The target was a DUF1330 domain-containing protein from Bacteroidota.

Target sequence: MSIREMQNLIYQQGNFTFSDGRKDEGMVISRYNIKEARVEFYFIPAKNLLAFESARSHHDLEAHKKMGQLVDVQSIVTATTIH

Starting binder sequence: NKRKKRLEKRKQKKINKLEKLAKKIDKKDKKKKKILSKIIKTLQRLKKISETGPPDIEKVVRALDKFAKELKEVGFPDEVEYLLEEFFELMMQQ

Computed backbone of the complex, before any changes:
């Protein structure tokens, strides 16, 4: 999946299939890592979404690492939104 | 839309914090003042564009890539970097 295609899906809960065959419900978020000068994408499993939103509302800058996993956009094969 | 208005207010708050930091920079340090002024102007333009719809992520990333290089060369406080990263996240939450 390209970055442009991923933009239509970021911050939207959905069902994702990865290139290793794994399937999971959750949300992809994007973060700009300024020290590394690159955009990064994190998959937040549905079970962690409430905790992730709570941590973000309290300005936890590491919430994406605690509750999500760094993903390569090209490793996402299919995605369907849930609402 | 109440959600959209909150996102725009939060984006403006990040810009306002950068403006406050810019006022604290020693006027003798012209390079730091130039860079931060350029960053603020760019974020204001991106915010204005985003008011009519979600921005092109590649355009936002290109702008941030340029700033990331300049920030490494000059050495700004971590707060500037955090504000830029938070601004990016707000741009993408639309």
């Amino acid at each position: 999946m390209s970055i442009r295609e991923m933009q239509n899906l970021i911050y939207q809960q959905g069902n994702f299939t990865f290139s290793d065959g794994r399937k999971d419900e959750g949300m992809v978020i994007s973060r700009y890592n300024i020290k590394e000068a690159r955009v990064e994408f994190y998959f937040i499993p549905a079970k962690n979404l409430l905790a992730f939103e709570s941590a973000r509302s309290h300005h936890d800058l590491e919430a994406h690492k605690k509750m999500g996993q760094l993903v390569d956009v090209q490793s996402i094969v299919t995605a369907t939104t849930i609402h | 839309n109440k959600r959209k208005k909150r996102l725009e207010k939060r984006k403006q708050k990040k810009i306002n914090k950068l403006e406050k930091l810019a006022k604290k920079i020693d006027k003798k340090d012209k390079k730091k003042k130039k860079i931060l002024s350029k960053i603020i102007k760019t974020l204001q333009r991106l915010k204005k564009i985003s008011e009519t719809g979600p921005p092109d992520i590649e355009k936002v990333v290109r702008a941030l890539d340029k700033f990331a290089k300049e920030l490494k060369e000059v050495g700004f406080p971590d707060e500037v970097e955090y504000l830029l990263e938070e601004f990016f996240e707000l741009m993408m939450q639309q």

Every structure and effect described here was computed rather than measured.

## Candidate 1

Applied to the starting binder, the first template, I57M/L64F/E81I was predicted to improve binding. On helix 3, M57 kept the contacts with target I3, Q7 and F41, and F64 still lay against target Y32 but lost a backbone hydrogen bond. On helix 4, I81 traded a salt bridge to target K35 for packing against it, while staying beside I34. Better nonpolar packing may explain the gain, and this candidate became the template.

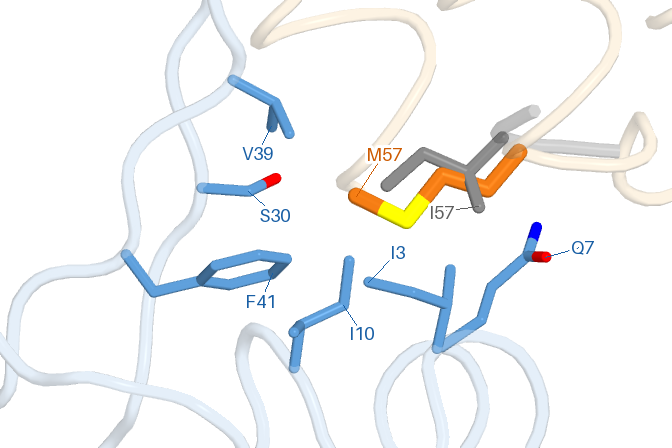
I57M, with the old side chain gray and the new one orange, near target I3, Q7 and F41 in blue. Only one of the repeated predictions is pictured each time, with dashes for its possible hydrogen bonds; the text follows the consensus of the predictions, so the two can differ.

## Candidate 2

D65W/A68I/E86M/E89Y was predicted to be strongly deleterious. The binder could not be placed reliably, leaving its new contacts unknown. On helix 3, D65 had hydrogen-bonded to target Y32, and A68 had nestled against target I34 and A37, where isoleucine may have been too bulky.

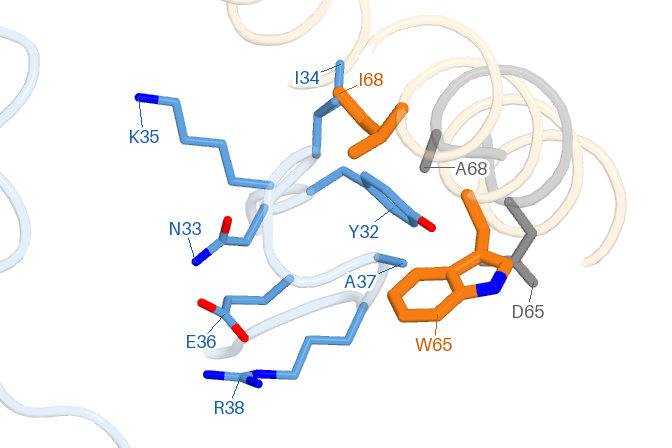
D65W/A68I laid onto the template's pose, near target Y32, I34 and A37.

## Candidate 3

With D56E/D78E/E85Q, predicted binding was essentially unchanged, and the template was kept. On helix 4, E78 preserved the salt bridge to target K35. Q85 lost the bridge to target R31, which binder E89 took up, but still touched Y32 and hydrogen-bonded to the I34 backbone. An amide of similar length apparently sufficed.

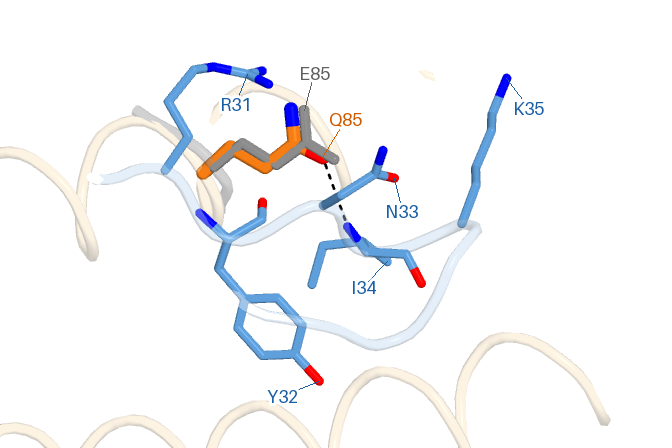
E85Q beside target R31, Y32 and I34.

## Candidate 4

F64D/A68Y/E89W/Q93F was predicted to impair binding severely, and no dependable arrangement emerged. Aspartate put a charge where F64 had covered target Y32, while tyrosine at binder position 68 may have crowded target I34 and A37.

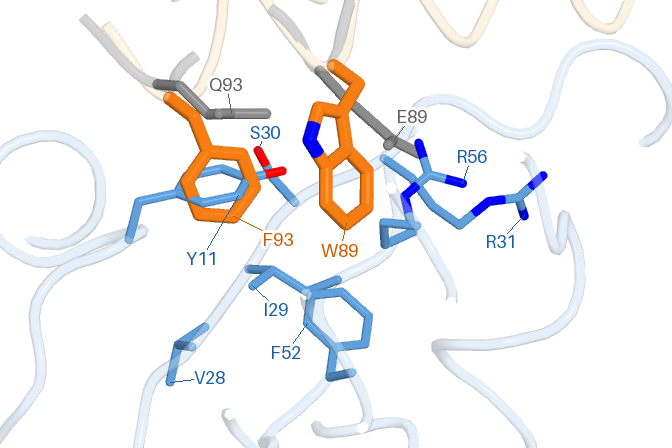
E89W/Q93F superimposed on the template's pose, near target Y11 and R31.

## Candidate 5

N1S/Y82E/F88W/E89D was predicted to be neutral. On helix 4, W88 retained phenylalanine's packing against target S30, R31, Y32 and V39 and added hydrogen bonds to S30, as its indole NH allows. D89 formed a salt bridge with target R31. Lost packing of binder M57 and M92 against target I3 and I10 may have offset these additions, and the template stood.

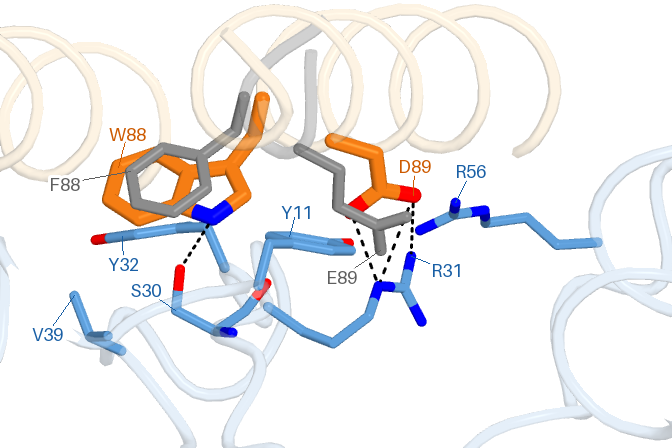
F88W/E89D with target S30, R31, Y32 and V39.

## Candidate 6

For E58V/F64R/I81L/E89R, predicted affinity was far lower, and the binder's position on the target was uncertain. Valine could not keep E58's salt bridge from helix 3 to target R4. The arginines may also have fitted poorly, one replacing the ring against target Y32 and the other bringing like charge toward target R31.

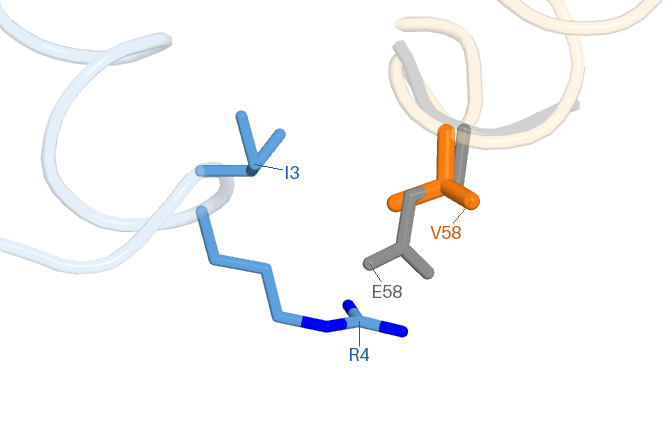
E58V laid onto the template's pose, beside target I3 and R4.

## Candidate 7

V61A/L84T/F88W/E89D was predicted to stabilize the complex, and became the template. W88 again hydrogen-bonded to target S30, and D89 paired with target R31. A61 on helix 3, like valine, only grazed target Y32 and V39, while T84 on helix 4 kept leucine's contact with target I34. Since candidate 5 also carried F88W/E89D, the accompanying replacements probably mattered, although the contacts did not show how.

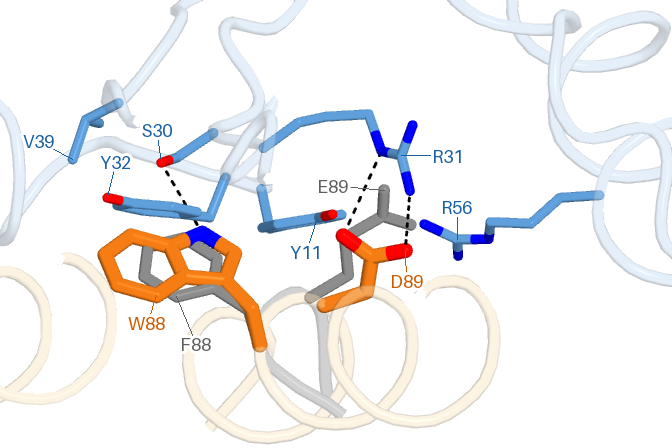
F88W/E89D facing target S30, R31 and Y32.

## Candidate 8

With K47L/P55V/Y82N/D89G, predicted binding was greatly reduced. Binder position 47, on helix 2, stayed out of the interface, while loop residue V55 and helix 4 residue N82 kept their respective contacts with target Q7 and L61. G89 lost the packing and salt bridge with target R31 and, perhaps more importantly, its flexibility may have loosened helix 4.

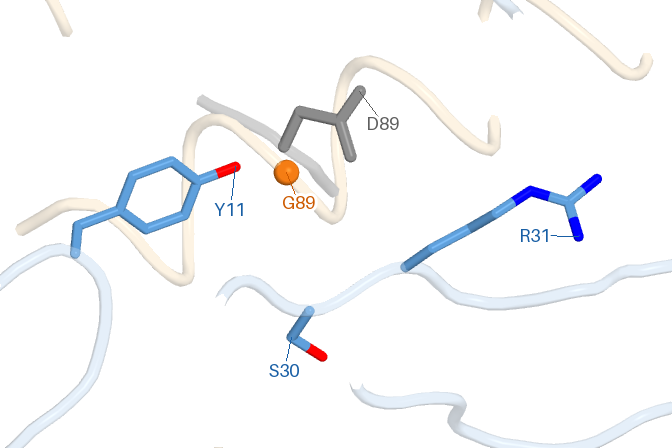
D89G near target Y11, S30 and R31.

## Candidate 9

D56Y/M57N/A61F/W88S was predicted to destabilize the complex markedly, and the binder found no clear placement. M57 had rested against target Q7 and F41, and W88 against target R31, Y32 and V39. Smaller polar side chains probably could not fill either site.

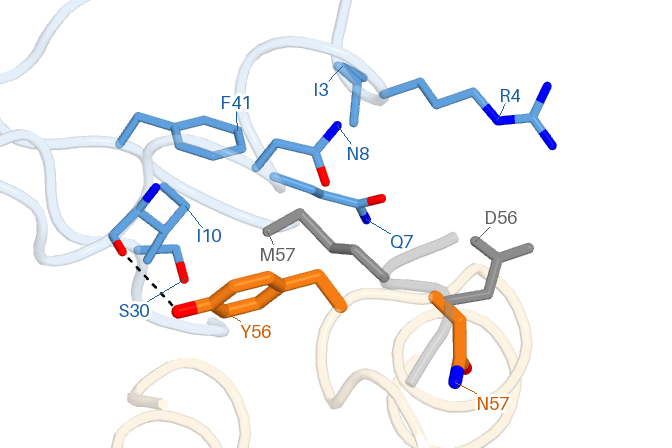
D56Y/M57N near target R4, Q7 and F41.

## Candidate 10

F64G/D65Y/A68G/I81V gave a much lower predicted affinity and no trustworthy structure of the complex. The glycines removed side chains that had met target Y32, I34 and A37, and may also have weakened helix 3.

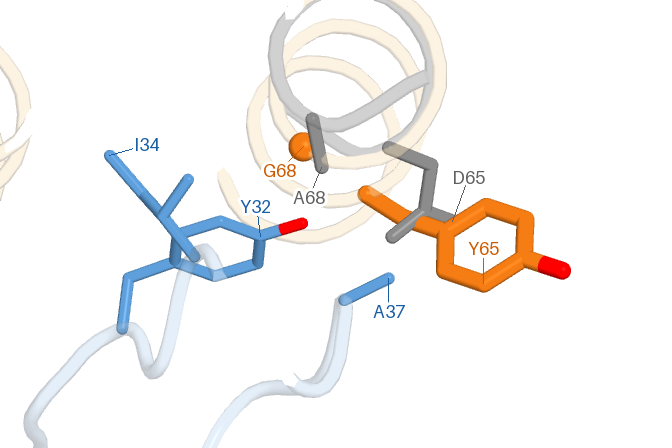
D65Y/A68G with target Y32, I34 and A37.

## Candidate 11

K47L/D65K/E86Q left predicted binding about the same and was not adopted. K65 lost aspartate's side-chain hydrogen bond to target Y32 but kept the backbone one, and Q86 on helix 4 gained contact with target L61. Tolerance of the charge reversal suggested that binder position 65 did not need a carboxylate.

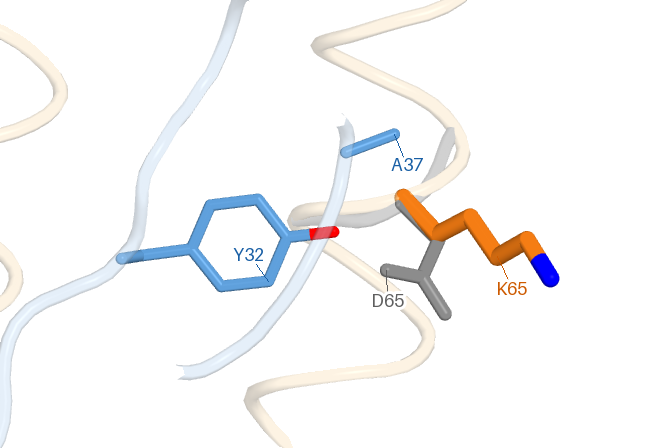
D65K beside target Y32 and A37.

## Candidate 12

The predicted effect of P55I/Y82D/D89A was neutral, so the template remained. I55 kept the backbone hydrogen bond to target Q7, and D82 still touched target L61. A89 gave up the salt bridge to target R31, suggesting that this loss alone did not explain candidate 8. Alanine, unlike glycine, favors a helix.

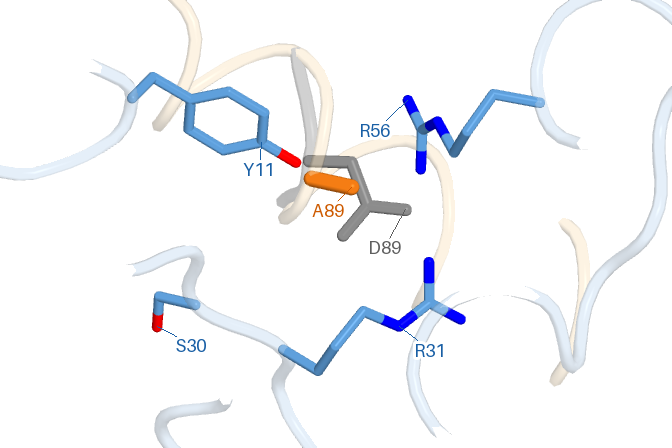
D89A near target Y11, S30, R31 and R56.

## Candidate 13

F64T/I81R/E85L was predicted to be highly deleterious, and the binding geometry was unresolved. Threonine offered target Y32 less surface, arginine may have repelled target K35, and leucine's side chain could not reproduce E85's hydrogen bond to the target I34 backbone.

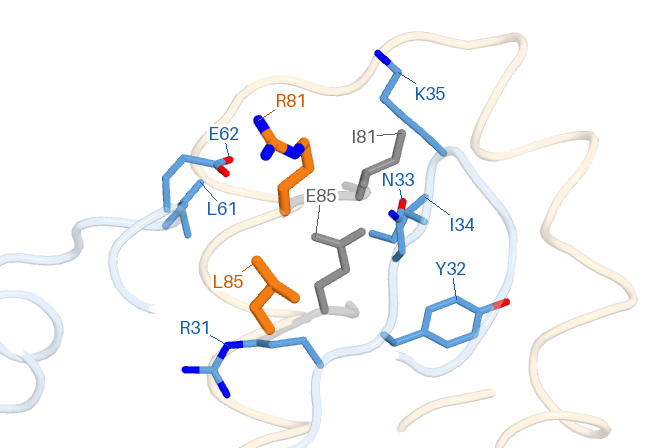
I81R/E85L with target Y32, I34 and K35.

## Candidate 14

For A61H/D65S/Y82F/E85N, predicted binding was sharply reduced. H61 gained packing against target Y32 and V39, and F82 against target H59, but S65 lost a hydrogen bond to Y32. N85 scarcely reached target Y32 and I34 and lost the bond to the I34 backbone, while binder D78 and T84 parted from K35 and I34. Asparagine may have been too short, although no replacement was tested alone.

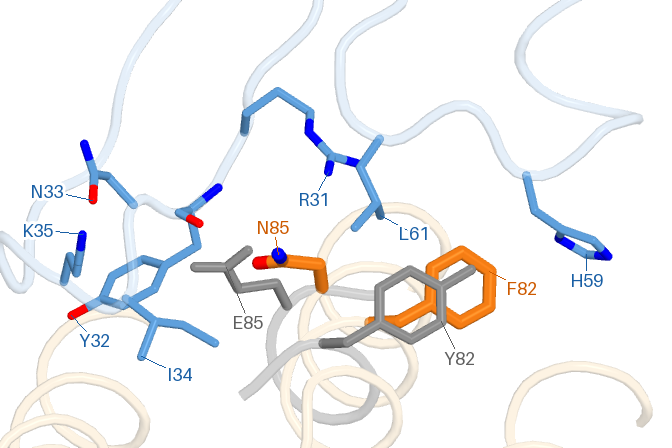
Y82F/E85N near target Y32, I34, H59 and L61.

## Candidate 15

N1S/P55V/K72V made little difference to predicted affinity and was not carried forward. V55 retained the bond to target Q7, which used the binder's backbone. On helix 3, V72 newly met target I34 and K35, but binder A68, D78 and T84 lost contacts with that pair, perhaps cancelling any benefit.

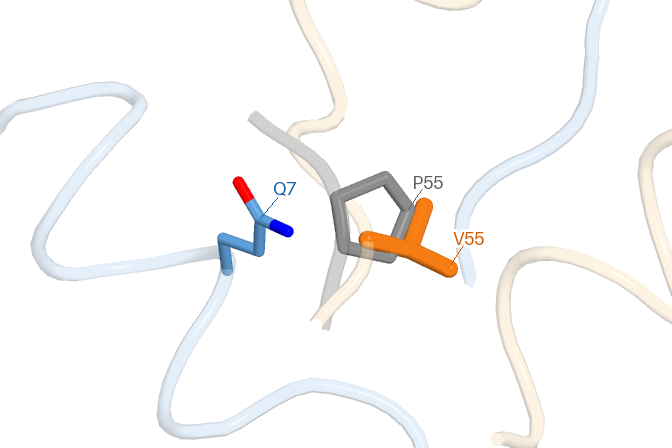
P55V beside target Q7.

## Candidate 16

D65L/A68V/E86T/M92K was predicted to impair binding greatly, and the complex could not be modelled with confidence. Valine may have been too large for the space binder A68 had occupied beside target I34 and A37, while lysine introduced a charge where M92, on helix 4, had lain against the nonpolar target I10.

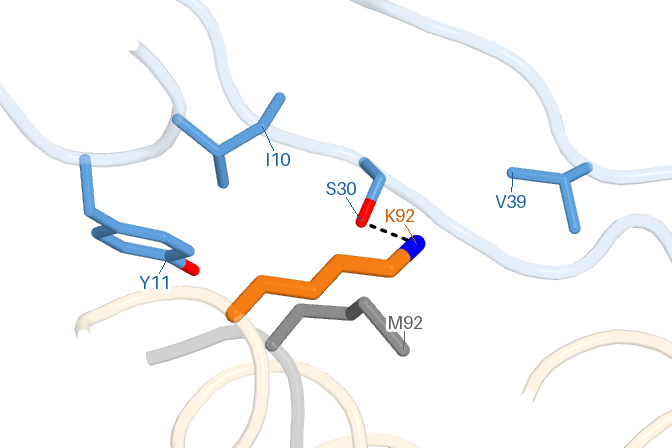
M92K near target I10, Y11, S30 and V39.

## The final design

Candidate 7 was the best overall. It carried I57M/V61A/L64F/E81I/L84T/F88W/E89D, and its predicted affinity was far higher than the starting binder's.

Final sequence: NKRKKRLEKRKQKKINKLEKLAKKIDKKDKKKKKILSKIIKTLQRLKKISETGPPDMEKVARAFDKFAKELKEVGFPDEVIYLTEEFWDLMMQQ

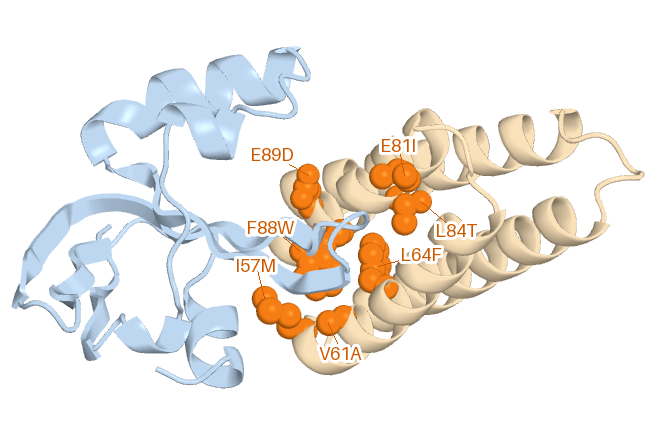
The final complex, with the target pale blue, the binder pale orange and the side chains that differ from the start as orange spheres.

Because replacements came in groups, preferences at single positions remained inferences. The predictions favored a binder that covered target Y32 and I34, with a large hydrophobic residue at 64, alanine at 68, isoleucine at 81, and glutamate or glutamine at 85 to reach the I34 backbone. Binder M57 extended the interface to target Q7 and F41, and an aromatic residue at 88 covered target R31, Y32 and V39. Acidic residues at binder positions 78 and 89 paired with target K35 and R31, though either bridge appeared dispensable, and positions 55 and 82 accepted varied side chains.

The predictions disfavored candidates with small or charged residues at 64, glycine or bulkier residues in place of A68, leucine or asparagine at 85, small polar residues at both 57 and 88, or glycine at 89.